# Shaping a nanobody against a Microbacterium DUF3562 protein

The target, a DUF3562 domain-containing protein from Microbacterium: MSEDKVADEAKAIVEITERLRERFPDASPQSVADAVEAARASFSESKVRDFIPVLIERDAKQRLKAARSQ

The starting nanobody: EVQLVESGGGLVQPGGSLRLSCAASGFTFSSYDMSWVRQAPGKGLEWIGRISPGGSTNYNPSLKSLVTISRDNSKNTLYLQMNSLRAEDTATYYCAKIERHEISRRRTLYTAAYWGQGTTVTVSS

A model of the two together, with the target as the first chain:
Amino acid sequence: MSEDKVADEAKAIVEITERLRERFPDASPQSVADAVEAARASFSESKVRDFIPVLIERDAKQRLKAARSQ
Amino acid sequence: EVQLVESGGGLVQPGGSLRLSCAASGFTFSSYDMSWVRQAPGKGLEWIGRISPGGSTNYNPSLKSLVTISRDNSKNTLYLQMNSLRAEDTATYYCAKIERHEISRRRTLYTAAYWGQGTTVTVSS
């Protein structure tokens, strides 16, 4: 994966994290960051990188919803 | 308010075909890229493909031979045609309104804040 694609994904991750903090105001900032990083790590082997932020945001949201239910 | 409602899921035999629809409202559908994503039971999300406002498509290489994405901008509807279905295609299928981020002239990234509730496809032998 090129260095440009890694940097671009990192910028998208910041935007995703900010949106999820707004949606889950009762979740600590660290728990939002943890969910996003867990989601990001789960796609580390994917070859199709341009759409990985789409999957990260959805997966992290699912993780935060599951944590809220517990 | 943005709403996306998938339909057309159901039980289908191996080798069969199915067309899913996604009805969009609350935004100017004809101006946005749209995407299909699926999630098999107990598995992670898998991106299927994207379609531009003008109909240009880009597919997950592993699914390219099985799927065709289309849209009808006059009906605010996104479609997913699936052929030669196999048991491993059993999943919940979601449509998503995607946001384009022009990083550079050569580089676009996508995010998605708006998703439908999904429609379930079961391929059963």
């Amino acid at each position: 994966m090129s260095e440009d694609k890694v940097a671009d994904e990192a910028k998208a991750i910041v935007e995703i994290t900010e949106r999820l903090r707004e949606r889950f105001p009762d979740a600590s900032p660290q728990s939002v960051a943890d969910a996003v990083e867990a989601a990001r790590a789960s796609f580390s082997e994917s070859k199709v990188r341009d759409f990985i932020p789409v999957l990260i945001e959805r997966d992290a949201k699912q993780r935060l919803k599951a944590a809220r239910s517990q | 308010e943005v709403q996306l409602v998938e339909s057309g899921g159901g039980l289908v035999q191996p080798g069969g075909s199915l067309r899913l629809s996604c009805a969009a409202s609350g935004f100017t559908f004809s101006s946005y890229d749209m995407s299909w994503v699926r999630q098999a039971p107990g598995k992670g999300l898998e991106w299927i493909g994207r379609i531009s406002p003008g109909g240009s498509t880009n597919y997950n290489p592993s699914l390219k031979s099985l799927v065709t994405i289309s849209r009808d901008n006059s009906k605010n509807t996104l479609y997913l045609q699936m052929n030669s279905l196999r048991a491993e295609d059993t999943a919940t299928y979601y449509c998503a309104k995607i946001e384009r981020h022009e990083i550079s002239r050569r580089r676009t990234l996508y995010t998605a804040a708006y998703w439908g509730q999904g429609t379930t496809v079961t391929v059963s032998s």

The site is mostly helical. The nanobody's framework covers target Val48, Phe51, Val54, Leu55 and Arg58, while its long third binding loop, CDR3, reaches target Asp8, Arg19 and the stretch from Asp50 to Val54. Numbering runs sequentially along each chain and follows no antibody scheme.

All structures and outcomes here are computed predictions, untested by experiment. Each design modifies the current lead, the best binder so far, beginning with the starting nanobody.

## The interface edge near target Arg19

Design 1 puts aspartate in place of Asn58 in CDR2 and proline in place of Ala113 in CDR3. The asparagine grazes target Phe51, and the alanine grazes target Arg19, Arg23 and Glu57. For this pair, the predicted binding verdict is unfavorable. No reliable bound arrangement emerges, so contacts cannot explain the result, and neither change is kept.

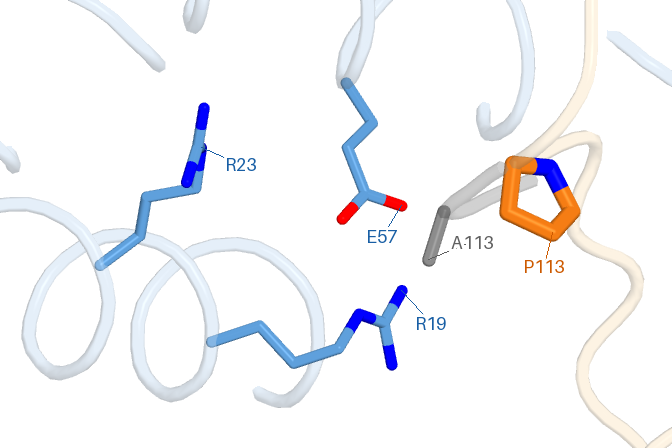
Proline in place of Ala113 near target Arg19, Arg23 and Glu57, with the old side chain gray, the new one orange and target residues blue. Here and below, any dashes link polar atoms that lie close in one sampled model; the text follows the consensus of the predictions, so the two can differ.

Design 2 again has proline in place of Ala113, now with serine in place of Arg106, a CDR3 residue without a lasting target contact. Together, the changes decrease predicted affinity. The binding geometry is again uncertain. Proline, which restricts the backbone and lacks an amide hydrogen, is the shared suspect, though it is never tested alone.

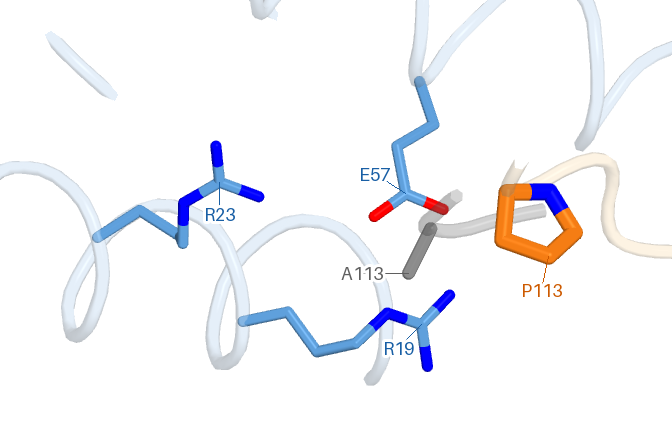
Proline in place of Ala113, beside target Arg19, Arg23 and Glu57.

## CDR3 along target Asp50 to Val54

Design 3 has phenylalanine in place of Ile98, which just reaches target Val54, and lysine in place of Leu109, which rests against target Asp8, Asp50 and Pro53. The prediction classes this mutant as affinity-reducing. Its placement on the target is unreliable. Lysine may be a poor substitute for leucine's nonpolar packing despite the nearby acids, but either change could be responsible.

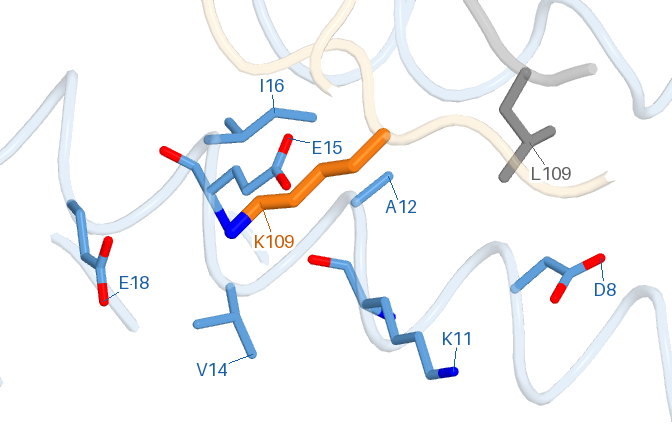
Lysine in place of Leu109, overlaid on the earlier design's pose, with target residues including Asp8, Lys11, Ala12 and Glu15.

Design 4 puts tyrosine in place of Arg50 in CDR2 and arginine in place of Tyr110. Both original residues lie against target Phe51, and Tyr110 also forms backbone-to-backbone hydrogen bonds with target Asp50 and Val54. Here the computed binding verdict is about neutral, and the current lead stays.

Both replacements still meet target Phe51, and binder Ile98 joins them, but the backbone bonds disappear and binder Ala112 leaves target Val54. The gains and losses may roughly cancel.

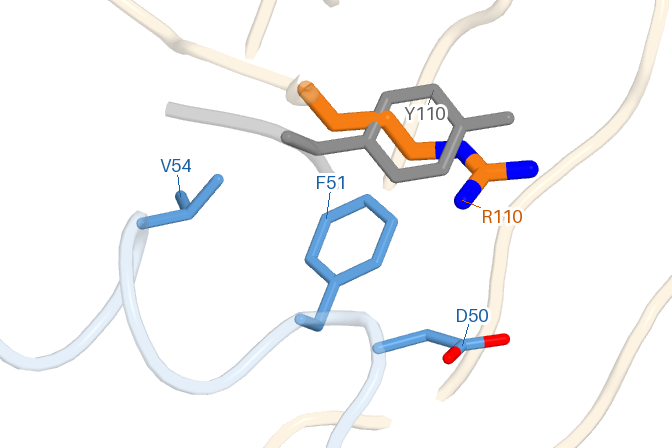
Arginine in place of Tyr110, with target Asp50, Phe51 and Val54.

Design 5 has only valine in place of Ala112, whose methyl group sits against target Val54. This change lowers the binder's expected affinity. No dependable complex is found, but a plausible inference is that the space is too tight for a branched side chain.

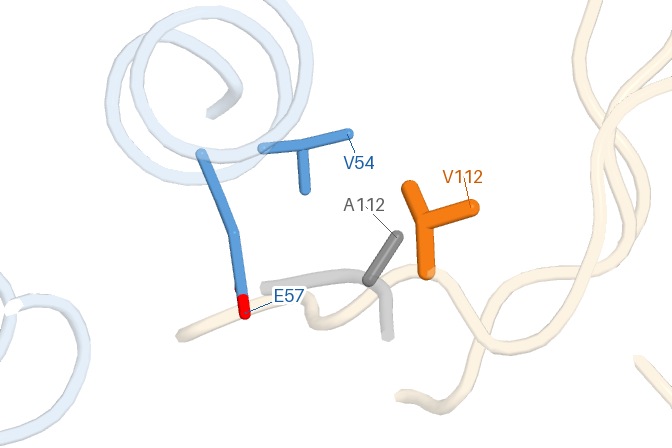
Valine in place of Ala112, near target Val54 and Glu57.

## The helix bearing target Asp8 to Arg19

Design 6 puts isoleucine in place of His101, which brushes target Glu15, and phenylalanine in place of Ile103, which contacts target Asp8. This CDR3 mutant is classed as affinity-enhancing in the prediction and becomes the current lead, carrying both changes forward.

Binder Ile101 now sits on target Ala12, and Phe103 spans target Asp8 and Lys11. Binder Ile98 also gains target Phe51, and binder Leu109 gains target Glu9. Nonpolar groups probably suit this helix because alanine and the carbon stems of charged residues offer surface to cover. Neither change can be credited alone.

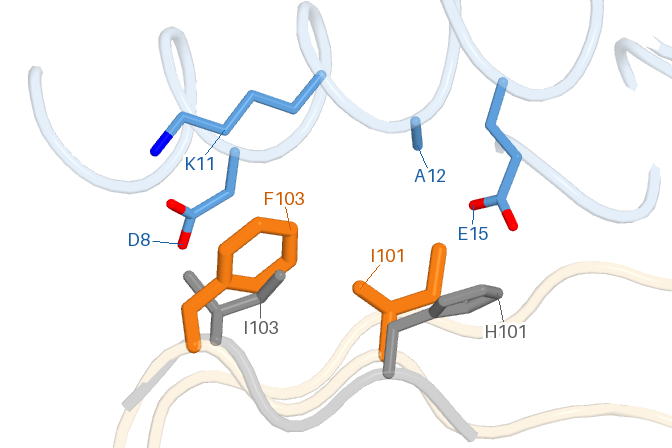
Phenylalanine in place of Ile103 and isoleucine in place of His101, with target Asp8, Lys11, Ala12 and Glu15.

Design 7 has tyrosine in place of Ile98, which now touches target Phe51, and glutamate in place of Thr111, which hydrogen-bonds to target Arg19. The predicted binding verdict on these changes is strongly unfavorable.

The tyrosine covers target Phe51 and Val54. The glutamate meets target Ala12 and forms a salt bridge with target Arg19, but also lies near the negative target Glu15. Elsewhere, binder Arg50 gains a salt bridge to target Asp50, while binder Tyr110 and Ala112 lose their backbone bond and packing, respectively, with target Val54. Charge repulsion or crowding by the ring may outweigh the gains.

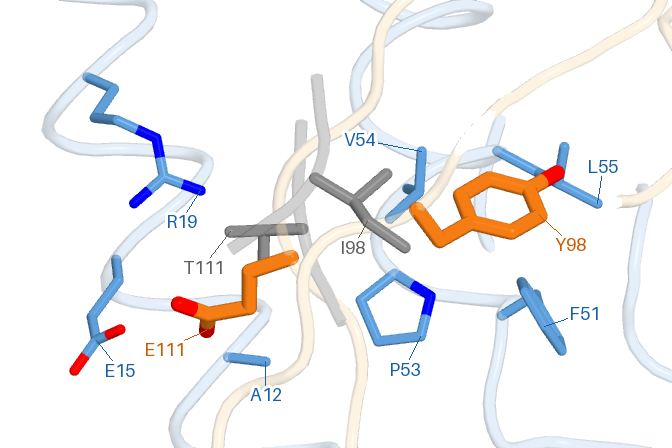
Glutamate in place of Thr111 and tyrosine in place of Ile98, with target residues including Glu15, Arg19, Phe51 and Val54.

Design 8 puts valine in place of Leu109, which nestles among target Asp8, Glu9, Asp50 and Pro53. This single change greatly decreases modelled affinity. The nanobody has no well-defined position on the target. Leucine probably bridges the two target segments with a reach that the shorter valine lacks.

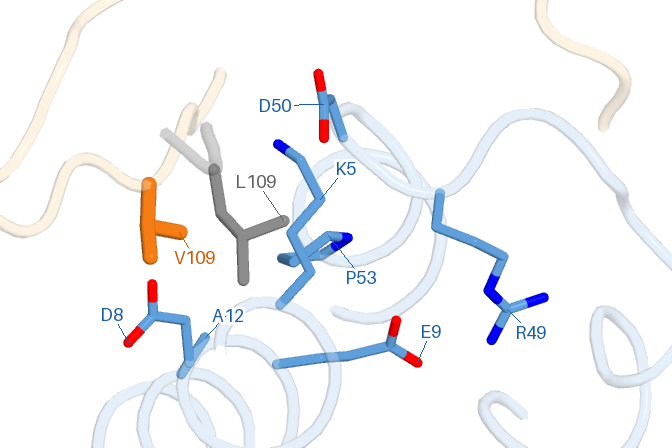
Valine in place of Leu109, amid target residues including Asp8, Glu9, Asp50 and Pro53.

Design 9 has arginine in place of both Phe103, which covers target Asp8 and Lys11, and Thr108, which skims target Lys5 and Asp50. The mutant's computed classification is affinity-reducing.

Binder Arg103 finds no stable partner, and Arg108 stays as marginal as the threonine. Binder Arg107 loses its contact with target Asp4 and its salt bridge with target Asp8. Nearby acids apparently do not guarantee partners for added positive charges.

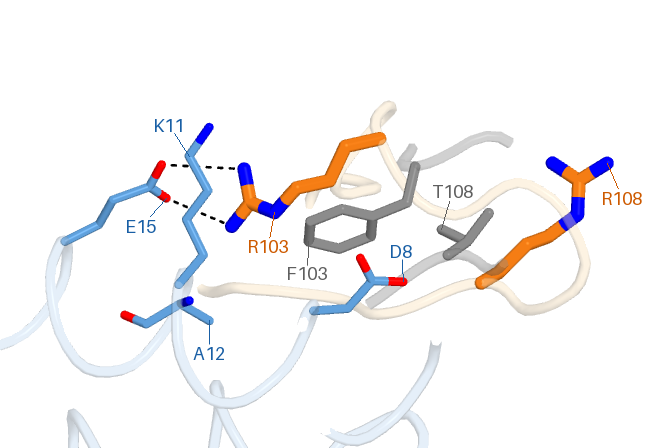
Arginine in place of Phe103 and of Thr108, with target Asp8, Lys11, Ala12 and Glu15.

Design 10 combines tyrosine in place of Arg50, a neighbor of target Phe51, with isoleucine in place of Thr111, the hydrogen-bond partner of target Arg19. For this combination, the expected binding verdict is very unfavorable. No trustworthy pose results. Isoleucine lacks threonine's hydroxyl, and the tyrosine is tolerated in design 4, so suspicion leans toward position 111 without being settled.

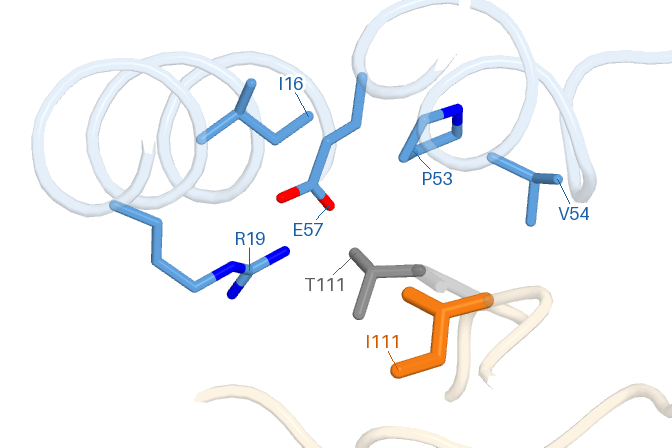
Isoleucine in place of Thr111, with target Ile16, Arg19, Pro53, Val54 and Glu57.

## CDR3 around target Asp4 and Asp8

Design 11 puts serine in place of Arg107, which touches target Asp4 and forms a salt bridge with target Asp8, and tryptophan in place of Tyr114, which has no consistent target contact. The changes decrease the binder's predicted affinity.

Serine touches target Lys5 and hydrogen-bonds to target Asp8, while tryptophan stays unengaged. Binder Phe103 gains target Glu15, but binder Gln39, Trp47 and Leu109 lose their respective links to target Gln62, Leu55 and Pro53. A neutral hydrogen bond may anchor the loop less well than a charge pair.

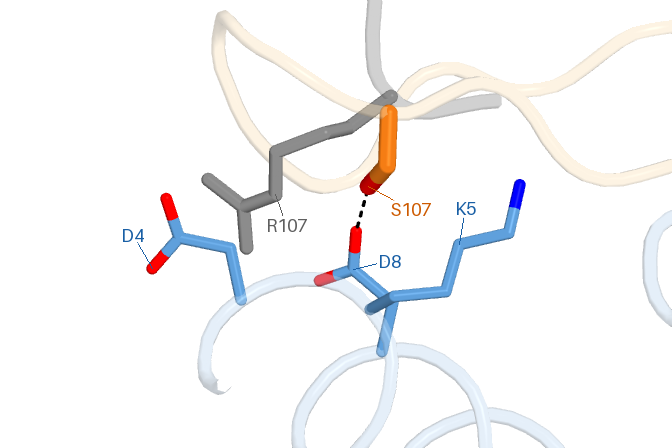
Serine in place of Arg107, near target Asp4, Lys5 and Asp8.

Design 12 has tyrosine in place of Phe103, adding a hydroxyl to the ring that lies on target Asp8 and Lys11. The prediction places this mutant in the affinity-reducing class.

Tyrosine keeps those neighbors, adds target Ala12 and Glu15, and hydrogen-bonds to the latter. However, binder Arg107 loses its interactions with target Asp4 and Asp8, and binder Tyr110 loses its backbone bond to target Val54. Satisfying the hydroxyl may shift the loop at a cost elsewhere.

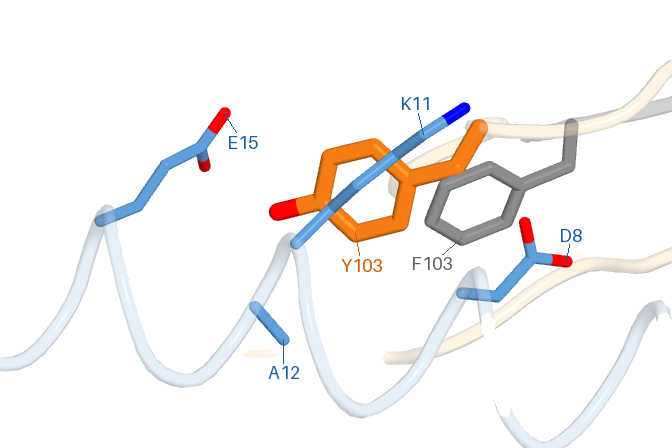
Tyrosine in place of Phe103, against target Asp8, Lys11, Ala12 and Glu15.

## The surfaces facing target Arg19 and Phe51

Design 13 puts lysine in place of Ala113, which in the current lead rests on target Arg19. For this change, the computed binding verdict is favorable, and the design becomes the current lead.

Lysine keeps the same contact and gains none, so the contacts leave the improvement unexplained. Attraction to nearby target Glu57 is conceivable, but no salt bridge appears.

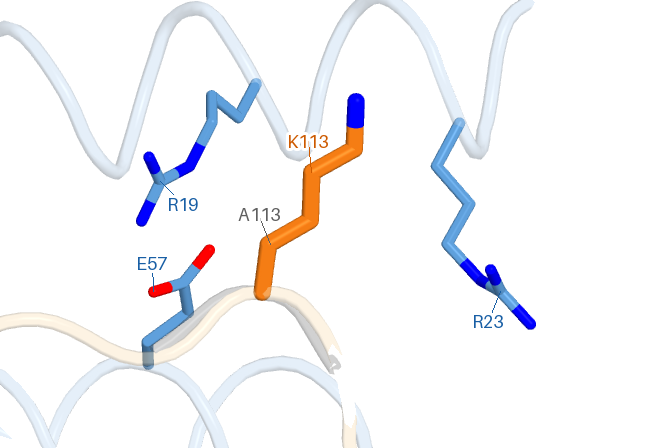
Lysine in place of Ala113, with target Arg19, Arg23 and Glu57.

Design 14 has lysine in place of Phe103, the ring on target Asp8 and Lys11, and alanine in place of Lys113, which leans on target Arg19. These changes sharply reduce expected affinity.

Neither new residue holds a target contact. Binder Arg107 and Thr111 lose their packing against target Asp4 and Ile16, respectively, and binder Tyr110 loses its backbone bond to target Val54. As in design 9, a flexible positive side chain seems unable to replace the ring, though the reversal at 113 may contribute.

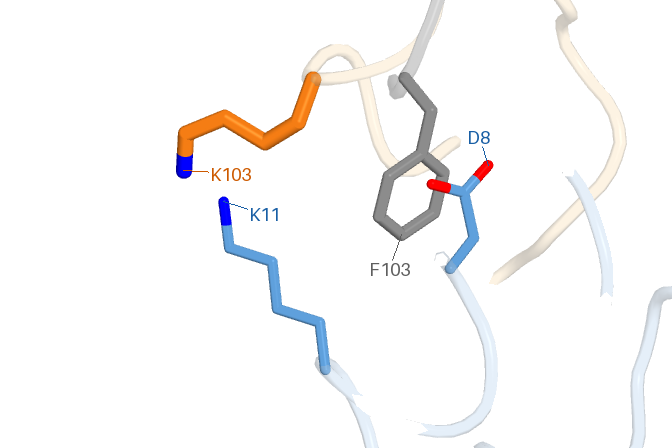
Lysine in place of Phe103, with target Asp8 and Lys11.

Design 15 puts tryptophan in place of Arg50, which lies against target Phe51, and asparagine in place of Ile101, which covers target Ala12. This mutant is predicted to be strongly affinity-reducing. Its pose is too uncertain to interpret. The large ring may crowd the interface, or the polar amide may suit alanine's methyl group poorly.

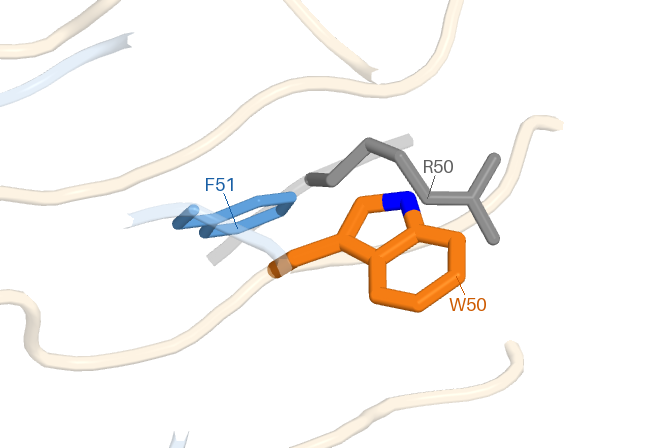
Tryptophan in place of Arg50, beside target Phe51.

Design 16 has leucine in place of Ile98, which in the current lead only brushes target Phe51 and Val54, and alanine in place of Lys113, which contacts target Arg19. For this pair, the predicted binding verdict is favorable, and both changes are kept.

Leucine settles against target Phe51 and Val54, and alanine maintains contact with target Arg19. This design differs from design 6 only at position 98 and ranks above it, so leucine earns the credit. Branching farther from the backbone probably fits this hydrophobic patch better.

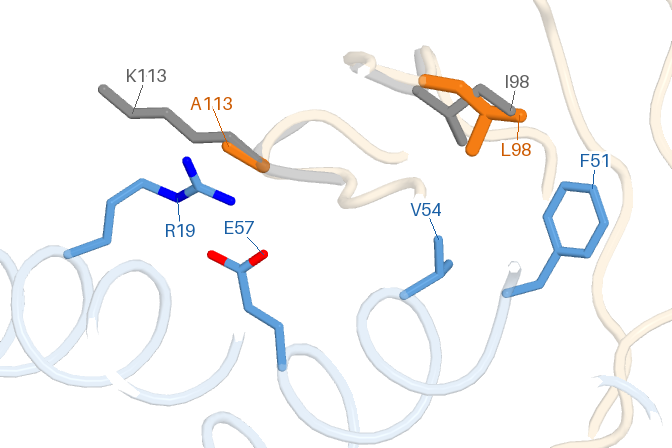
Alanine in place of Lys113 and leucine in place of Ile98, with target Arg19, Phe51, Val54 and Glu57.

## The whole interface

Design 16 is the overall best and is predicted to bind far better than the start. It carries leucine in place of Ile98, isoleucine in place of His101 and phenylalanine in place of Ile103.

Its sequence: EVQLVESGGGLVQPGGSLRLSCAASGFTFSSYDMSWVRQAPGKGLEWIGRISPGGSTNYNPSLKSLVTISRDNSKNTLYLQMNSLRAEDTATYYCAKLERIEFSRRRTLYTAAYWGQGTTVTVSS

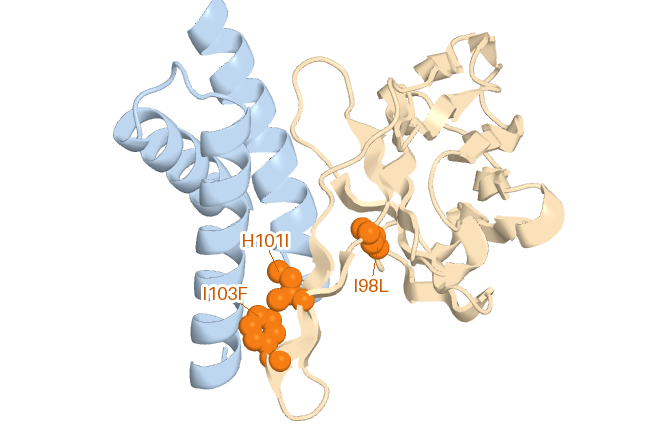
The whole final complex, with the target pale blue, the binder pale orange and side chains that differ from the start as orange spheres.

The predictions favor closely fitted nonpolar side chains in CDR3: Leu98 on target Phe51 and Val54, Ile101 on target Ala12, and Phe103 on target Asp8 and Lys11. They also favor leucine's reach at binder position 109 and alanine's small size at 112, while 113 accepts alanine or lysine.

Polar interactions accompany this packing. Binder Arg107 forms salt bridges with target Asp4 and Asp8, binder Thr111 hydrogen-bonds to target Arg19, and the backbone of binder Tyr110 pairs with target Asp50 and Val54. Binder Arg50 rests on target Phe51. Framework Val37, Leu45, Trp47 and Trp115 cover the adjoining surface, and framework Gln39 hydrogen-bonds to target Gln62, although no design varies the framework.

The predictions argue against valine at binder position 109 or 112 and tyrosine at 103. Less certainly, because these come paired with other changes, they disfavor positive charge at 103 or 109, aromatic rings at 98, tryptophan at 50, asparagine at 101, proline at 113, and replacing Arg107 or Thr111.